# Design review: a minibinder against a DUF177 domain-containing protein

The target was a DUF177 domain-containing protein from Rhodospirillales.

Target sequence: MKDNNIANDYLDNSEIELSRIFYLTSLKASRKVNIDILASEAERKLLSIRCSLISLDYLRALVSVEQISPKEILVTGDIKAKTRQDCVVTLEPFSINIKTSFAQHYLTDSNDLDKETLIKEAYKYDSSEILMGDTIELGELITQYLALAIVPYPRSPAADAHMENYSSGIQNDGPFTKLKTLFKNEKI

Starting binder: MSRRSKRQRRLELIELRQAFRKPIKSFVKKFKGNPDLKEDVLELIDIFEEIDEFFMKEVLNQQ

Backbone model:
Amino acid sequence: MKDNNIANDYLDNSEIELSRIFYLTSLKASRKVNIDILASEAERKLLSIRCSLISLDYLRALVSVEQISPKEILVTGDIKAKTRQDCVVTLEPFSINIKTSFAQHYLTDSNDLDKETLIKEAYKYDSSEILMGDTIELGELITQYLALAIVPYPRSPAADAHMENYSSGIQNDGPFTKLKTLFKNEKI
Amino acid sequence: MSRRSKRQRRLELIELRQAFRKPIKSFVKKFKGNPDLKEDVLELIDIFEEIDEFFMKEVLNQQ
Repeated sequence: MKDNNIANDYLDNSEIELSRIFYLTSLKASRKVNIDILASEAERKLLSIRCSLISLDYLRALVSVEQISPKEILVTGDIKAKTRQDCVVTLEPFSINIKTSFAQHYLTDSNDLDKETLIKEAYKYDSSEILMGDTIELGELITQYLALAIVPYPRSPAADAHMENYSSGIQNDGPFTKLKTLFKNEKI
Repeated sequence: MSRRSKRQRRLELIELRQAFRKPIKSFVKKFKGNPDLKEDVLELIDIFEEIDEFFMKEVLNQQ
């Protein structure tokens, strides 16, 4: 490996960890297409690095792509994942299972759409995205919703029990306790 | 103009979470062996969780 700039930058746009390209021409045969996406071990290893997980032991997405009008495509999906993550309290690994759903609305491009019309359509449908080509990268879409479903500061059940026992012997606290109280009581 | 697409806002939130994770983990690791500061570290993490929830709402426009 001769790449000396790859330390923490694996997640740039040129390298997609999970790639599942959906071609819009598939909707000509059926207005609704169901896709079962199962990530391989190699894909899960790359995703675990991107999502800062110890491991991603399982990832499956059941995705539906539907043409709901001539210029509107709806992508829905159900994501199931099994992860191992570091507990933020103990710094020890534990498992978290994730089950989440998403819906993404796309407005398809047209030959005569100008830039102002595209901006107007995007503003009108805040939950929508303008699709600038004839493909959808379902893998990247799944990856982004998986990343949002991952709790940023995970705590294991053992961490909660450990801290309760420990903190019950500590009475009034240091400066961070006062800071938290100020946030809650600030009415100024 | 200053309105970003939903995809851009989603990516920015993901990057923000990752940017905070590394220094928080380093901070917890530095003070893990000090029982006098353990509860204080947990309260700091609670504050960052509240900050994350604020950015989640503001970036995703969940009003």

Every structure and effect described here came from computational prediction rather than measurement.

1. K32M replaced binder Lys32, which lay against target Leu91 and hydrogen-bonded to the backbone of target Thr90. In silico, the variant's affinity improved over the starting design, and it became the incumbent. Met32 rested on target Val89, suggesting that this nonpolar patch suited a hydrophobic side chain better than a charged one, even without the hydrogen bond.

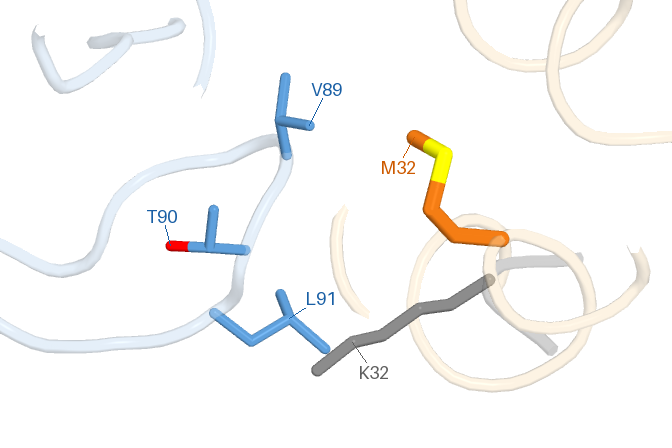
K32M beside target Val89, Thr90 and Leu91, with the old side chain gray, the new one orange and target residues blue. Dashes in these pictures mark polar contacts in a single prediction; only those that persist from model to model count as bonds in the text.

2. I24Y, I51M and F54M changed binder Ile24, which touched target Tyr153, and Ile51 and Phe54, which respectively touched and grazed target Phe183. The trio was expected to weaken binding and was dropped. Tyr24 reached target Val88 and Tyr153, but neither methionine held a contact. Crowding at position 24 or lost packing on Phe183 could have been responsible.

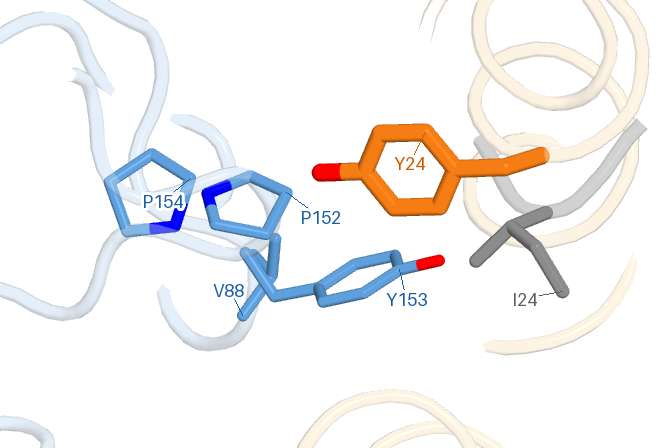
I24Y with target Val88, Pro152, Tyr153 and Pro154.

3. K25H, E39D and E50V altered binder Lys25, salt-bridged to target Asp86; Glu39, against target Tyr166; and Glu50, brushing target Phe183 and Lys184. The resulting binder was predicted to grip about as firmly as the incumbent and was not kept. His25 met target Leu91, Asp39 disengaged, and Val50 settled against Phe183 and Lys184. The added packing may have offset the losses.

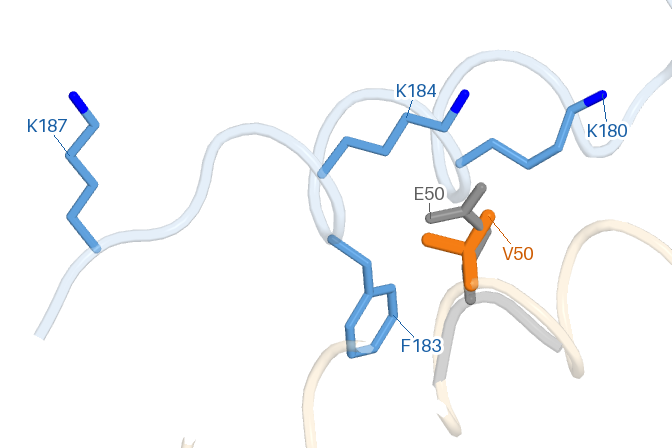
E50V with target Lys180, Phe183, Lys184 and Lys187.

4. Q18I replaced binder Gln18, which hydrogen-bonded to target Ser52 and the backbone of target Arg50. Modelled engagement remained steady, and the incumbent stood. Ile18 only skimmed those residues, so the hydrogen bonds probably contributed little net benefit.

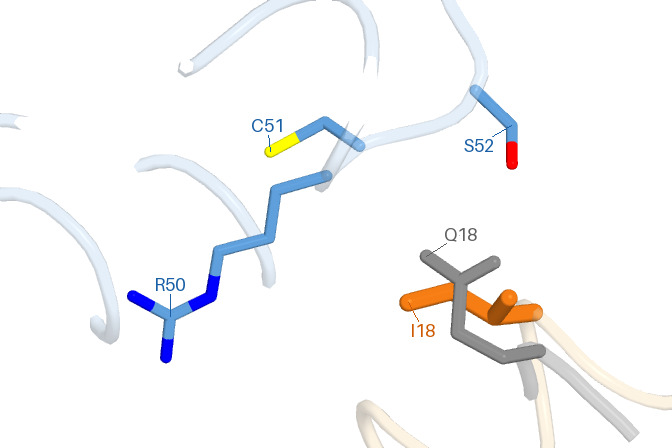
Q18I with target Arg50, Cys51 and Ser52.

5. D52Q lengthened and neutralized binder Asp52, which sat against target Pro152. Computed affinity declined relative to the incumbent, so Asp52 stayed. Gln52 kept that contact and hydrogen-bonded to target Tyr153, but binder Val28 lost target Leu91, and binder Met32 and Leu42 lost target Val89. The new bond may have come at the expense of hydrophobic packing elsewhere.

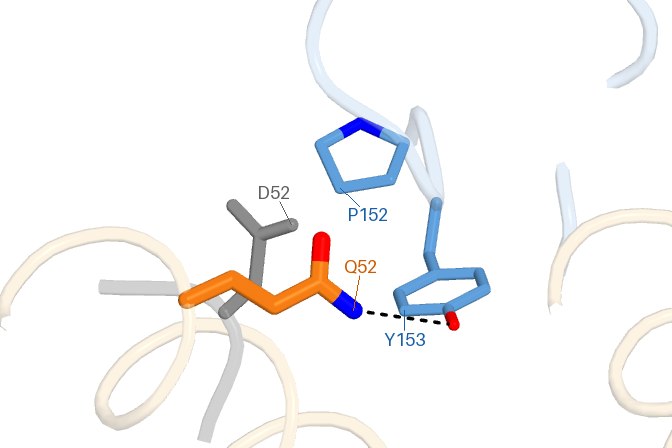
D52Q with target Pro152 and Tyr153.

6. E53D shortened binder Glu53, a second-helix residue with no lasting target contact. Binding was expected to be neither stronger nor weaker, and the substitution was set aside. Asp53 also made no stable contact and kept the same charge, which probably explained the tolerance.

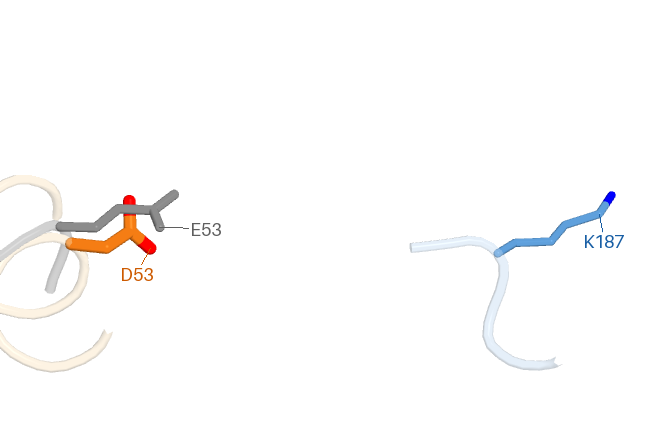
E53D with target Lys187.

7. R7S, L16T and R21N changed the binder's first helix, where Arg7 touched target Glu129, Leu16 had no regular partner and Arg21 touched target Ser52. They yielded a binder predicted to grip more firmly, and all three were carried forward. The Ser7 backbone hydrogen-bonded to Glu129, while Thr16 remained unengaged. Asn21 nestled against target Pro152 and Tyr153, hydrogen-bonding to the latter. These bonds plausibly outweighed losses that included binder Lys25's salt bridge to target Asp86, although no substitution was tested alone.

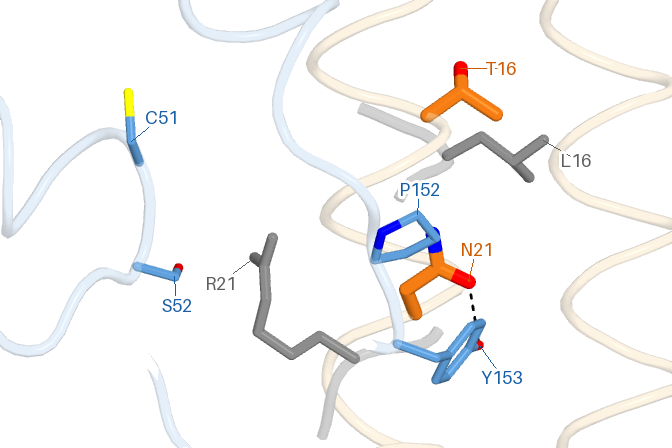
R21N and L16T with target Cys51, Ser52, Pro152 and Tyr153.

8. P35K, L42E and I45Y changed the binder's second helix. Pro35 grazed target Tyr166, Leu42 lay on target Met163, and Ile45 sat against target Val88 and Tyr153. Predicted engagement faded sharply, and the set was discarded. Lys35 had no stable partner, Glu42 met target Val89 and Met163, and Tyr45 kept isoleucine's neighbors. A carboxylate among nonpolar residues and a large ring in limited space were both plausible costs, as was losing the proline.

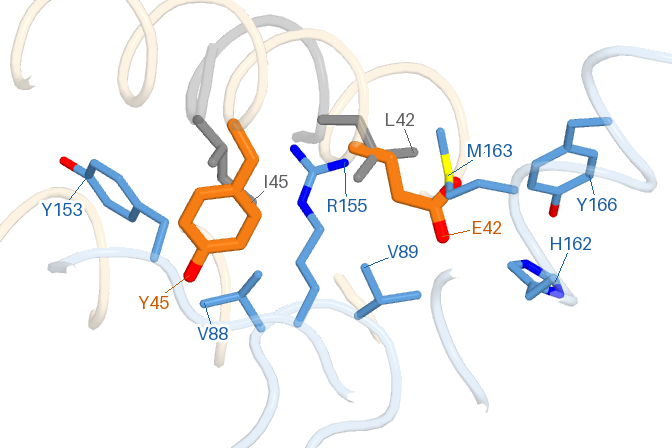
I45Y and L42E with target residues including Val88, Val89, Tyr153 and Met163.

9. V28N put a polar side chain in place of binder Val28, which touched target Val88. In silico, affinity was on par with the incumbent, which was retained. Asn28 still touched Val88 and hydrogen-bonded to its backbone, perhaps compensating for packing lost by binder Lys25 and Ile45.

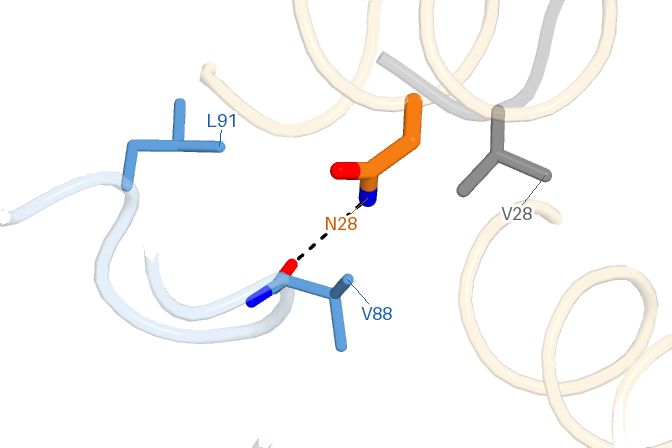
V28N with target Val88 and Leu91.

10. K29P, E39M and L60N replaced binder Lys29, which brushed target Leu91; Glu39, now only skirting target Tyr166, Ile170 and Asn172; and Leu60, against target Leu148. Binding was expected to be essentially unchanged, and none was adopted. Pro29 rested on Leu91 and Met39 on target Met163 and Tyr166, while Asn60 lost contact. The extra packing may have balanced that loss and the usual strain of proline within a helix.

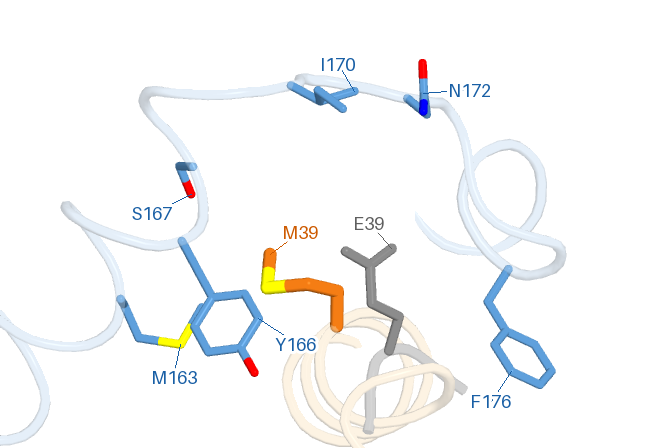
E39M with target residues including Met163, Tyr166, Ile170 and Asn172.

11. N61G removed the side chain of binder Asn61, which lay near the C-terminus without a consistent target contact. The variant was predicted to grip just as firmly and was not kept. Gly61 was likewise unengaged, suggesting that this position mattered little to the interface.

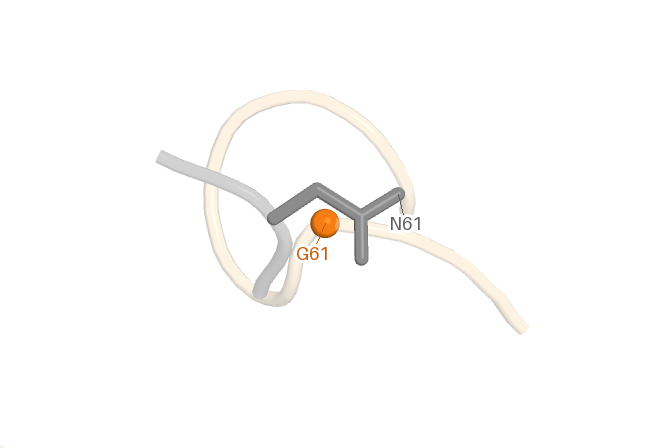
N61G, with no target residue close enough to be drawn.

12. I24T, I45V and Q63N shortened three binder residues: Ile24, on target Tyr153; Ile45, on target Val88 and Tyr153; and the unengaged terminal Gln63. Modelled engagement intensified, making this variant the incumbent. Thr24 hydrogen-bonded to Tyr153, Val45 kept both contacts, and Asn63 stayed free. Binder Lys29 also gained a salt bridge to target Asp86, and binder Glu43 engaged target Phe176. Smaller side chains around Tyr153 may have allowed closer seating, though their separate effects were unresolved.

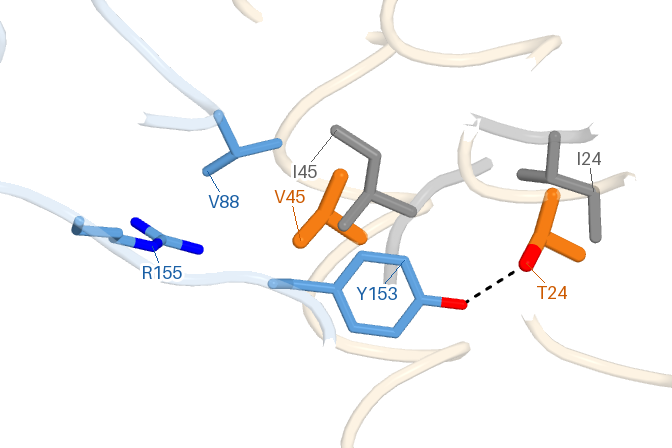
I45V and I24T with target Val88, Tyr153 and Arg155.

13. N61G was tried on the new incumbent, whose Asn61 still lacked a target partner. Computed affinity was about level with the incumbent's, so Asn61 remained. Gly61 made no lasting contact, and changes elsewhere, such as binder Phe27 meeting target Phe183 and binder Arg3 losing its salt bridge to target Asp126, had no evident net effect.

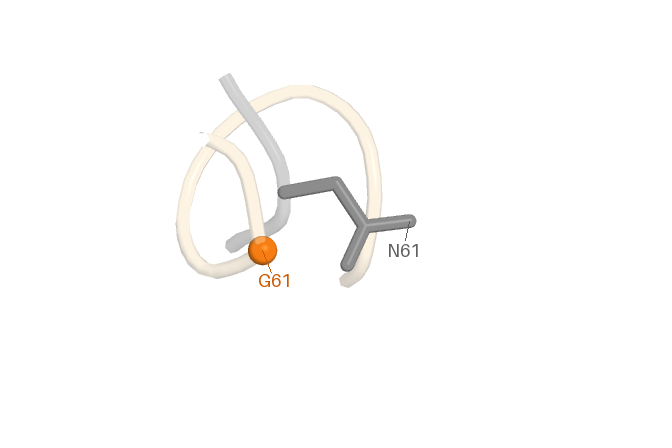
N61G, with no target residue within drawing range.

14. F20N, P35K and V45Y replaced binder Phe20, which grazed target Tyr153; Pro35, which grazed target Tyr166; and Val45, against target Val88 and Tyr153. The combination was expected to make binding much weaker and was rejected. Asn20 still skimmed Tyr153, Lys35 was unengaged, and Tyr45 additionally reached target Phe183. The binder shifted, and its Asn21 lost both the packing on target Pro152 and the hydrogen bond to Tyr153. Tyrosine's bulk may have displaced it, but both trials with Tyr45 also carried P35K, so the cause was not isolated.

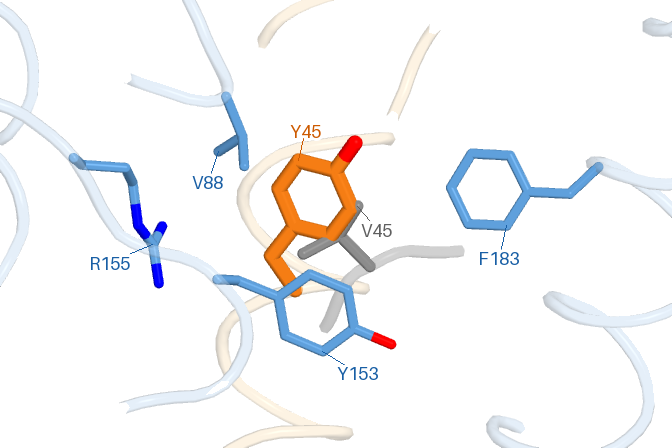
V45Y with target Val88, Tyr153, Arg155 and Phe183.

15. F20N, M56Y and N61G changed binder Phe20, at the fringe of target Tyr153; Met56, on target Leu148; and the unengaged Asn61. The resulting binder was predicted to grip far less firmly, and the incumbent stood. Tyr56 stayed on Leu148, Asn20 and Gly61 held no contacts, and binder Arg3, Ser7 and Arg17 lost polar links to target Asp126, Glu129 and Ile150, respectively. Since N61G alone had been neutral, F20N or M56Y was the likelier cause. Phe20 may have supported the binder's own fold, but its marginal target contact did not explain so large a loss.

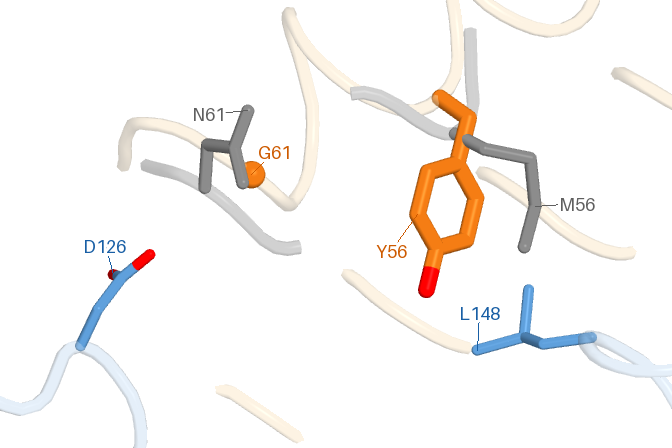
M56Y and N61G with target Asp126 and Leu148, the old binder laid onto the new pose.

The best design came from trial 12 and carried R7S, L16T, R21N, I24T, K32M, I45V and Q63N. It was predicted to bind far better than the starting design, with a confidently modelled interface.

Final binder: MSRRSKSQRRLELIETRQAFNKPTKSFVKKFMGNPDLKEDVLELVDIFEEIDEFFMKEVLNQN

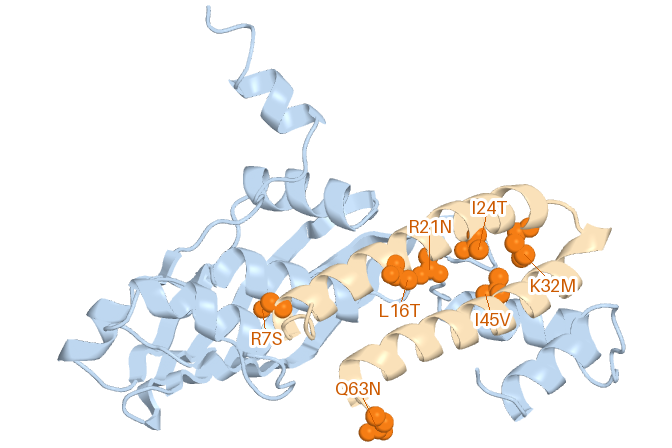
The whole final complex, with the target pale blue, the binder pale orange and side chains that differ from the start as orange spheres.

The predictions favored compact side chains around target Val88, Pro152 and Tyr153: hydrogen-bonding Asn21 and Thr24, nonpolar Val45, and Asp52 rather than glutamine. The first three arrived in grouped substitutions, whereas hydrophobic Met32, beside target Val89 and Leu91, improved predicted binding on its own.

Much of the remaining modelled interface was never varied, so its preferences rested on contacts alone. Binder Arg3 and Arg9 paired with target Asp126, Arg10 hydrogen-bonded to target Gln104, Gln144 and Tyr145, and Arg17 bound the target backbone around Leu148. Nonpolar binder Leu13 and Ile14 covered that leucine, while binder Leu44 and Ile47 met target Phe176 and Phe183, respectively, and binder Phe48 lay on target Tyr153. Among the binder's acids, Glu43 hydrogen-bonded to target Thr177, and Asp46 and Glu49 paired with target Arg155.

The predictions argued against combinations with tyrosine at binder positions 24, 45 or 56, glutamate at 42, methionines at 51 and 54, or the substitutions F20N and P35K, although none of these was tested singly. Single substitutions at 18, 28, 53 and 61 made little predicted difference. An added hydrogen bond was not enough by itself: at positions 28 and 52 it came with lost packing elsewhere and brought no predicted gain.